The target is a (2Fe-2S)-binding protein from Bacteroidota.

Target sequence: MITIKVQDYSGEIKEIQAPTDMNLSLMELLKANEYPVLATCGGMALCATCHVKVEEGFENLSESGDDELDMIDTLPNAEFNSRLACQLRLKDNMDGMLVRLAADEQDV

Starting minibinder: LARHLRRIARFARAMAEAPHHVEEEAGMSAEEFIETLREAYRFVLRNMPGARGKRIRRLLTKIYRQYAKWKSGRPVDRAELRRLIRDLARLA

Here is the predicted structure of the unmutated complex.
């Protein structure tokens, strides 16, 4: 079990517990903890509804693949720390990671 | 954009060559670097919708990854930083 810190759209940060031995994605974890993440895929393995920004722990994550980067390129609020939560499988080196929900940000 | 990329390269070079004195060597704070990086990324995203802009954004993300290592006290990949700086200069 590891601890993931999640900042919602109100700015509130909560700590949630994550298993790392079940091959779960960060997107699945966020859904299980009732965060507003919709994994709607229009025939692709990736979707923009799970967009998060990694505020702490970015350096421990796998590099984004081309498909993820192409999807992020369509997002008006994309930044260099943007990731798609469906592409992040939960691993032990993510302990203490801080992510911020970004799919519905208003300041694009 | 060119000014932002030069400042980014200066900070990246400092991380590769003087990791214990980066802000002094680069002449900018870590906060200034991040803002410069954010501004460059957004400019390229908005204004360069093509393979060249995509490559620039990928280079910026890779530079950010090394910065995050440096910020957390972990060793940066100096050879990678030198490659990133070279590649960024060629695309600018």
């Amino acid at each position: 079990m590891i601890t993931i810190k999640v900042q919602d759209y109100s700015g509130e940060i909560k700590e949630i517990q994550a298993p790392t031995d079940m091959n779960l994605s960060l997107m699945e974890l966020l859904k299980a903890n009732e965060y507003p993440v919709l994994a709607t895929c229009g025939g692709m393995a990736l979707c923009a509804t799970c967009h998060v920004k990694v505020e702490e722990g970015f350096e421990n994550l796998s590099e984004s693949g081309d498909d993820e980067l192409d999807m992020i390129d369509t997002l008006p609020n994309a930044e260099f720390n943007s990731r798609l939560a469906c592409q992040l499988r939960l691993k032990d080196n993510m302990d203490g990671m801080l992510v911020r929900l970004a799919a519905d940000e208003q300041d694009v | 954009l060119a000014r932002h990329l030069r400042r980014i390269a200066r900070f990246a070079r400092a991380m590769a060559e003087a990791p214990h004195h980066v802000e002094e060597e680069a002449g900018m704070s870590a906060e200034e670097f991040i803002e410069t990086l954010r501004e460059a990324y957004r400019f390229v995203l908005r204004n360069m919708p093509g393979a060249r802009g995509k490559r620039i954004r990928r280079l910026l993300t890779k530079i950010y990854r090394q910065y995050a290592k440096w910020k957390s006290g972990r060793p940066v990949d100096r050879a990678e930083l030198r490659r990133l700086i070279r590649d960024l200069a060629r695309l600018a």

All structures and changes in binding described here were computed, not measured.

## Design 1: position 34

The binder's I34, on helix 3, only grazed target F80. With I to W at position 34, the binder was predicted to fall far short of the starting design. No reliable bound arrangement emerged, so it is only a guess that tryptophan was too bulky here.

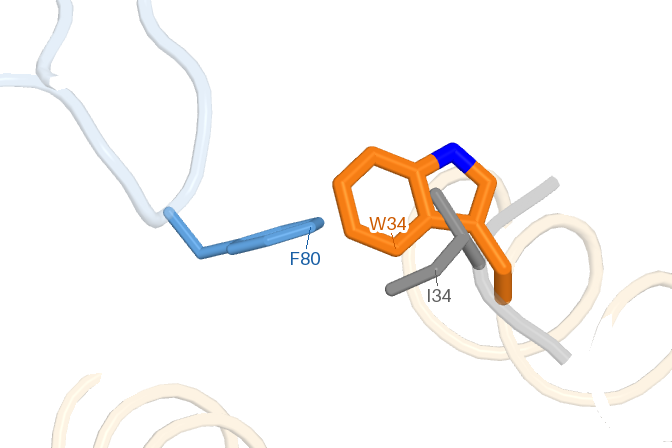
I to W at position 34 near target F80, with the old side chain gray, the new one orange and target residues blue. Dashes in these pictures mark polar contacts in a single prediction; some don't hold up in repeat predictions, and the text doesn't count them.

## Design 2: position 57

R to W at position 57, on helix 4, replaced an arginine that formed a salt bridge with target D73. The computed verdict was strongly destabilizing for binding. The binder could not be placed with confidence, plausibly because a neutral ring cannot supply the charge that paired with the aspartate.

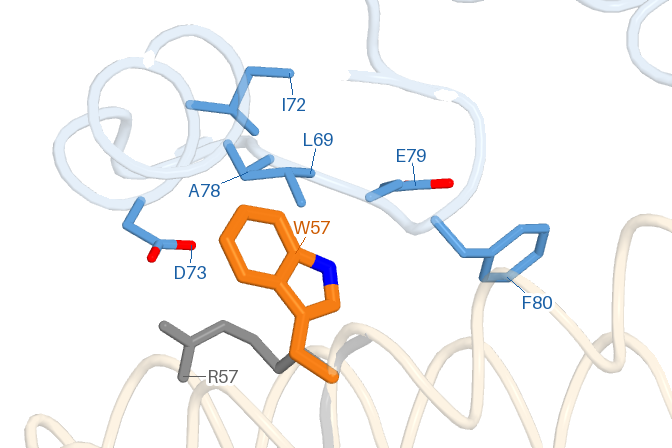
R to W at position 57, overlaid on the earlier design's pose, with target L69, I72, D73 and F80.

## Design 3: position 25

The binder's E25, on helix 2, had no lasting contact with the target. Following E to R at position 25, the modelled complex was about as stable as before. The arginine also stayed off the target, and although binder R74 gained a salt bridge with target E59, the change was not kept.

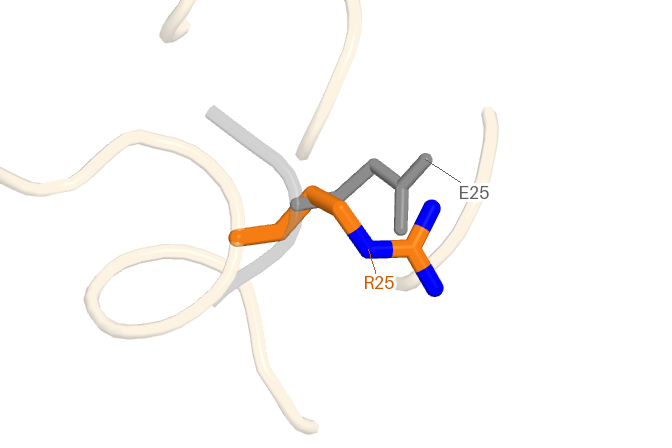
E to R at position 25, with no target residue near enough to draw.

## Design 4: position 64

Y to Q at position 64 removed a helix 4 ring that rested against target F58 and F80. In the prediction, this was a large setback. No convincing complex formed, suggesting that a flexible, polar amide was a poor substitute for an aromatic ring against two phenylalanines.

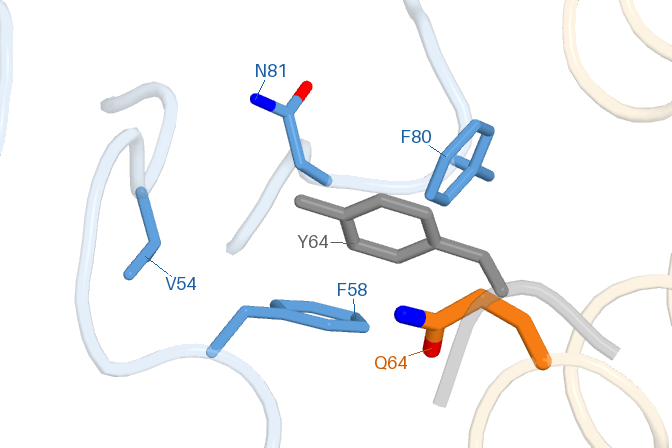
Y to Q at position 64, with target V54, F58, F80 and N81.

## Design 5: positions 64 and 74

Y to D at position 64 came with R to K at position 74, where the binder's loop arginine had hydrogen-bonded to target N60. The complex showed severely impaired predicted binding and had no dependable geometry. Putting a charge against the phenylalanines that the tyrosine had covered was probably costly, though the lysine's share was not isolated.

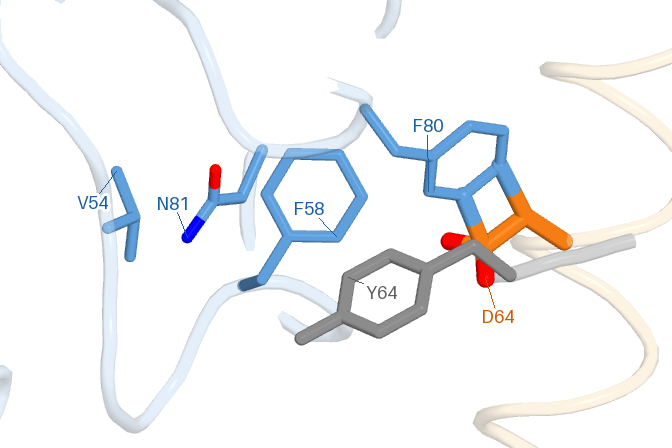
Y to D at position 64, with target V54, F58, F80 and N81.

## Design 6: position 58

On helix 4, binder R58 paired with target D66 and lay against target L69. The binder with R to F at position 58 was predicted to underperform the best design so far by a wide margin. Its placement was uncertain. Phenylalanine could in principle cover a leucine, but it offers an aspartate no countercharge, which may explain the loss.

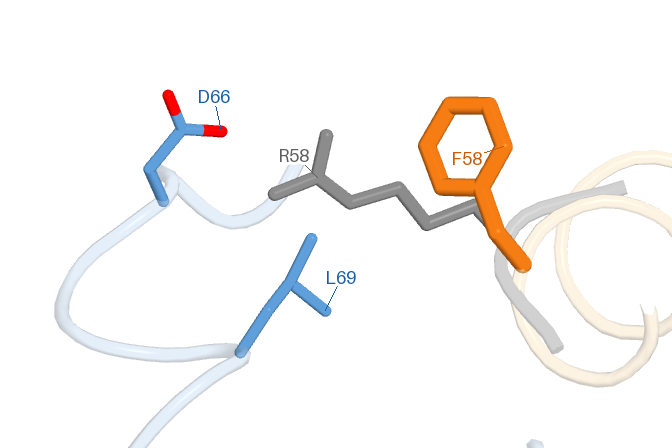
R to F at position 58, with target D66 and L69.

## Design 7: positions 64 and 65

This design combined Y to W at position 64 with R to K at position 65. The tyrosine had touched target F58 and F80, while the arginine touched target F58 and hydrogen-bonded to the backbone of target E59 and L61.

The pair was computed to be strongly destabilizing, leaving no trustworthy bound structure. Tryptophan is larger than tyrosine, and lysine lacks arginine's broad, flat hydrogen-bonding group, so either could have spoiled the fit.

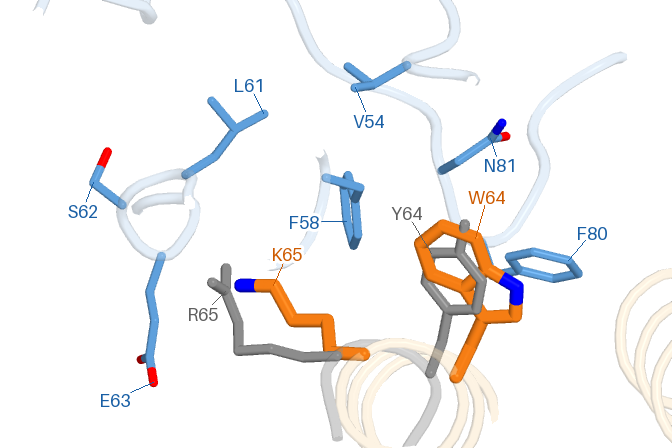
Y to W at position 64 and R to K at position 65, with target F58, L61 and F80 among the residues shown.

## Design 8: position 37

The binder's L37, on helix 3, sat against target F80. Following L to I at position 37, the modelled complex was less stable, and its arrangement was unresolved. The two side chains are equal in size and similarly hydrophobic, so shape probably mattered: isoleucine branches closer to the backbone.

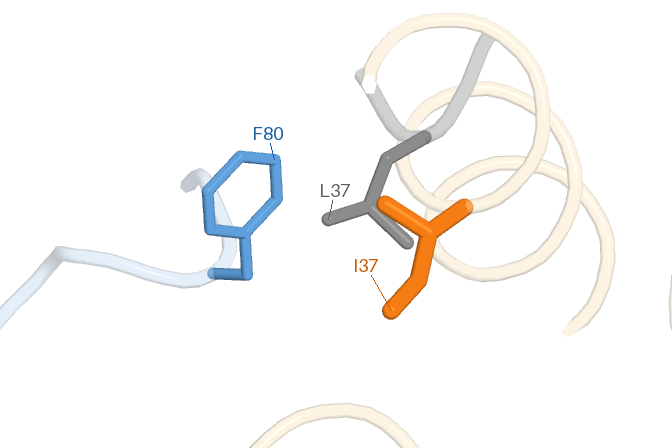
L to I at position 37, with target F80.

## Design 9: position 65

R to E at position 65 reversed the charge of a residue that touched target F58 and bonded to the target backbone, but also lay near the positive target R83. The predicted result was a major setback, with no clear binding position. Glutamate cannot donate arginine's hydrogen bonds, which likely outweighed any relief from repulsion. The starting sequence remained the best design so far.

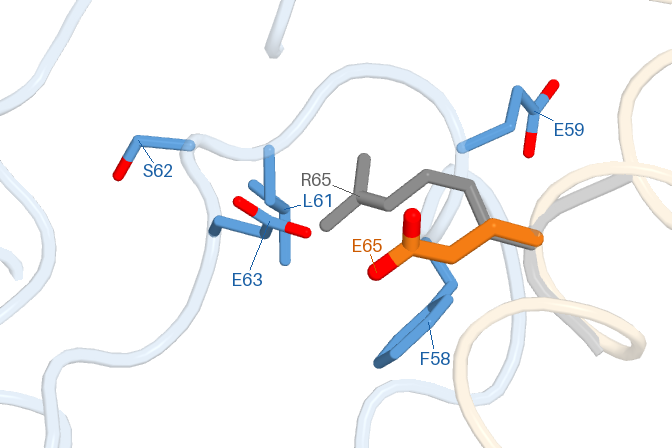
R to E at position 65, with target F58, E59, L61, S62 and E63.

## Design 10: position 61

T to R at position 61 replaced a short helix 4 residue that leaned on target F58. The complex showed greatly improved predicted binding, and this became the best design so far.

The new arginine hydrogen-bonded to target S64 and to the backbone of target E79, F80 and S82, while lying against target L69 and F80. Its reach and multiple hydrogen-bond donors apparently outweighed the like charge of nearby target R83. Elsewhere, binder K62 gained a salt bridge with target E63, binder Y64 met target N81, and binder S72 hydrogen-bonded to target E59.

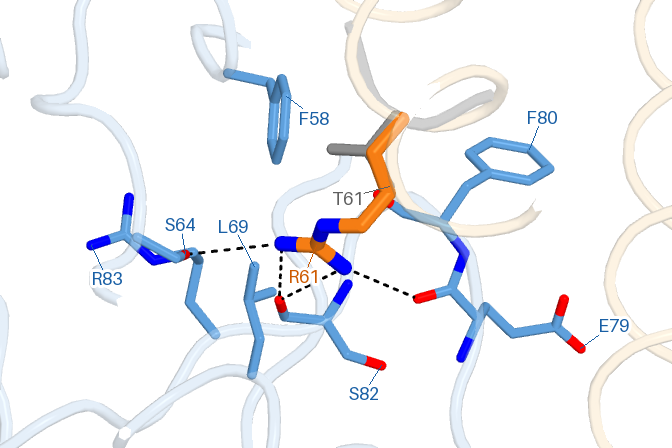
T to R at position 61, with target F58, S64, L69, E79, F80, S82 and R83.

## Design 11: positions 54 and 58

K to R at position 54 was paired with R to W at position 58. The lysine had bridged to target D70, and the arginine had engaged target D66 and L69. This binder was predicted to trail far behind the best design so far.

Binder R54 kept its salt bridge, whereas W58 lost the charge pair and only brushed target L69. Together with the earlier phenylalanine result, that points toward position 58, without clearing position 54.

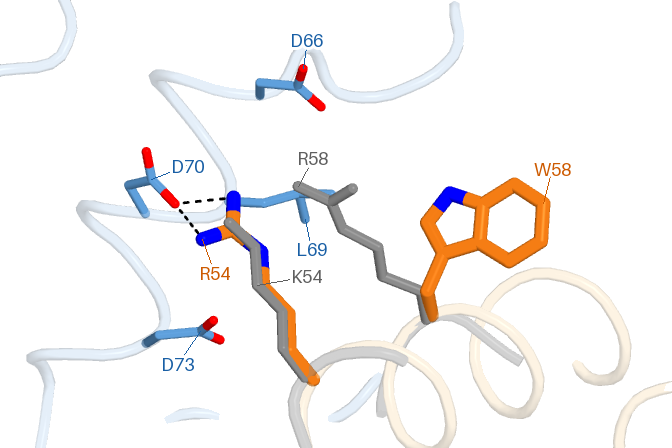
K to R at position 54 and R to W at position 58, with target D66, L69, D70 and D73.

## Design 12: position 23

E to K at position 23 altered a helix 2 residue with no persistent target contact. The computed verdict was roughly neutral for binding, and the change was dropped. The lysine found no partner on the target either, and binder R38 stopped packing against target E79 at no evident cost.

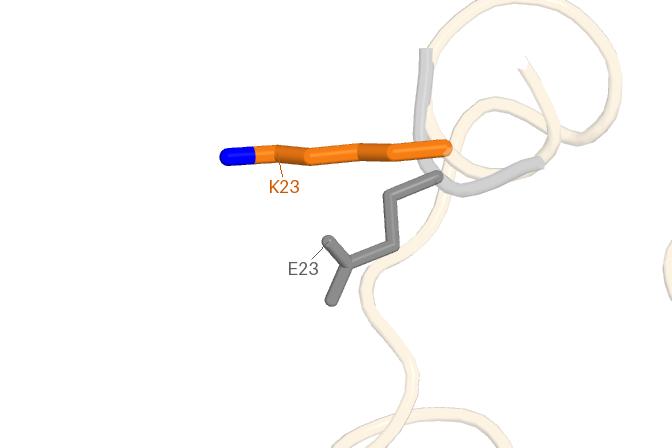
E to K at position 23, with no target residue close enough to show.

## Design 13: positions 44 and 72

V to T at position 44, on helix 3, came with S to K at position 72, on helix 4. The valine had no regular target contact, while the serine hydrogen-bonded to target E59. Following both changes, the modelled complex was more stable, and both were carried forward.

Binder K72 lay against target E59 and formed a salt bridge with it, while binder T44 stayed out of contact. Binder R74 also bridged to that glutamate, and binder Y64 lost touch with target N81. The added charge pairing is a plausible explanation, but neither change was tested alone.

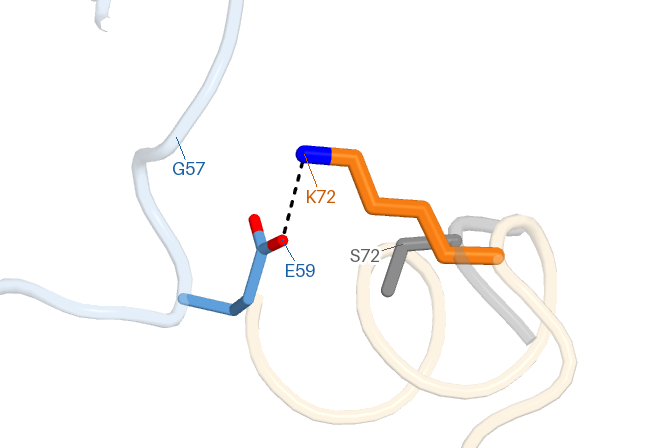
S to K at position 72, with target G57 and E59.

## Design 14: positions 37 and 45

L to Y at position 37 and L to A at position 45 replaced two helix 3 leucines, the first touching target F80 and the second target D73 and A78. The prediction amounted to a large setback.

The tyrosine still met target F80, but the alanine no longer reached the target. Binder R42 lost its packing against target E79, and binder R61 lost its hydrogen bond to target S64. Extra bulk at one site, a gap at the other, or both may have shifted the interface.

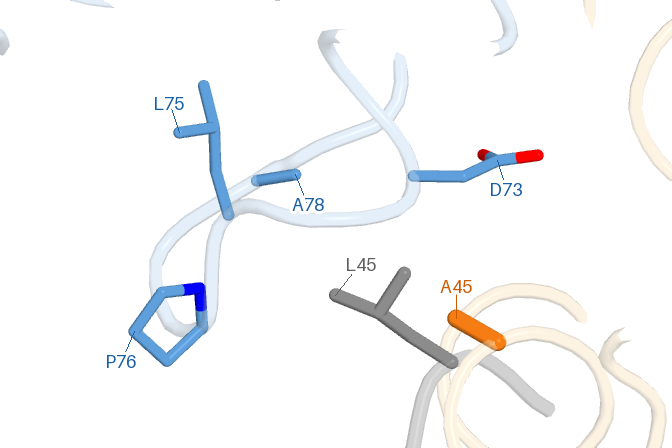
L to A at position 45, with target D73, L75, P76 and A78.

## Design 15: position 37

L to F at position 37 changed only the leucine beside target F80. The complex showed impaired predicted binding. The new ring kept that contact and binder R38 joined it, yet binder R61 again lost its bond to target S64. Since isoleucine also fared worse, leucine's particular shape seems to have mattered more than hydrophobicity alone.

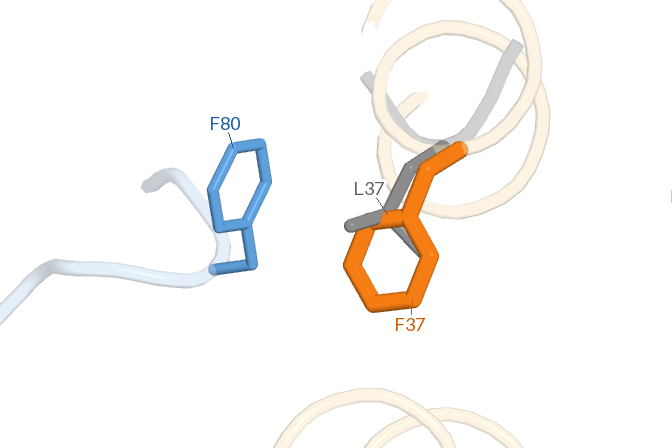
L to F at position 37, with target F80.

## Design 16: position 86

The binder's R86, on helix 5, made no sustained contact with the target. With R to D at position 86, the binder was predicted to roughly match the best design so far. The aspartate was likewise out of contact, which probably explains the indifference, and it was not retained.

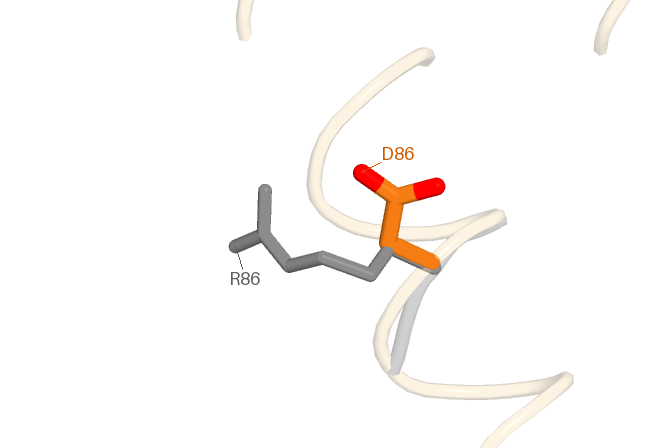
R to D at position 86, with no target residue in drawing range.

## Design 17: position 1

L to P at position 1 changed the binder's N-terminal residue, which had no consistent target contact. The computed verdict was stabilizing for binding, and the change was kept. Proline did not engage the target either, so the contacts do not explain this gain.

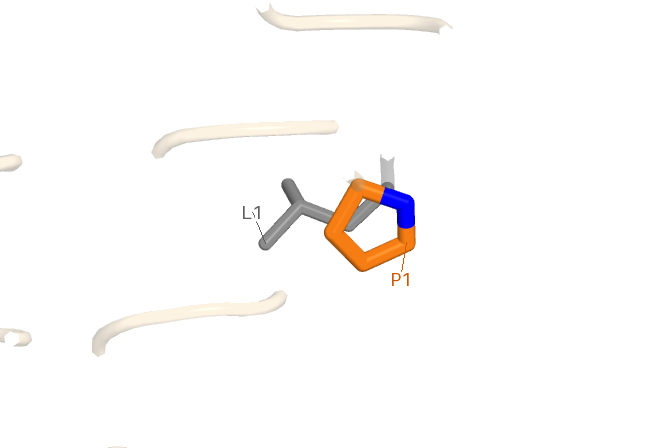
L to P at position 1, with no target residue near enough to draw.

## What the predictions favor

The best design overall carried T to R at position 61, V to T at position 44, S to K at position 72 and L to P at position 1. It was predicted to bind far better than the start, with a confidently modelled interface.

Final sequence: PARHLRRIARFARAMAEAPHHVEEEAGMSAEEFIETLREAYRFTLRNMPGARGKRIRRLLRKIYRQYAKWKKGRPVDRAELRRLIRDLARLA

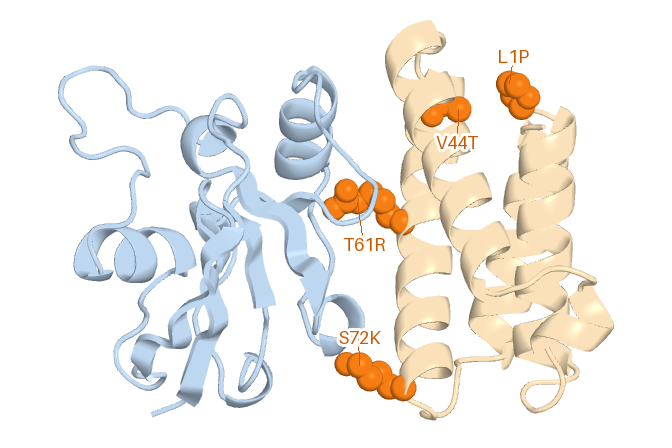
The whole final complex, with the target pale blue, the binder pale orange and side chains that differ from the start as orange spheres.

The predictions favor a binder whose helices 3 and 4 cover target F58 and F80 with closely fitting side chains: isoleucine at position 34, leucine at 37 and tyrosine at 64, supported by Y41 and L45. Around these, they favor positive residues facing the target's acids, with binder K54, R57 and R58 meeting target D70, D73 and D66, binder K62 meeting target E63, and binder K72 and R74 meeting target E59. Binder positions 61 and 65 appear best served by arginine, which can both pack and hydrogen-bond to the target backbone, even near target R83.

They argue against trading salt bridges for aromatic rings at binder positions 57 and 58, enlarging or reshaping the residues at 34 and 37, replacing the ring at 64 with a smaller polar group, or putting an acid at 65. Charge reversals away from the interface made little predicted difference.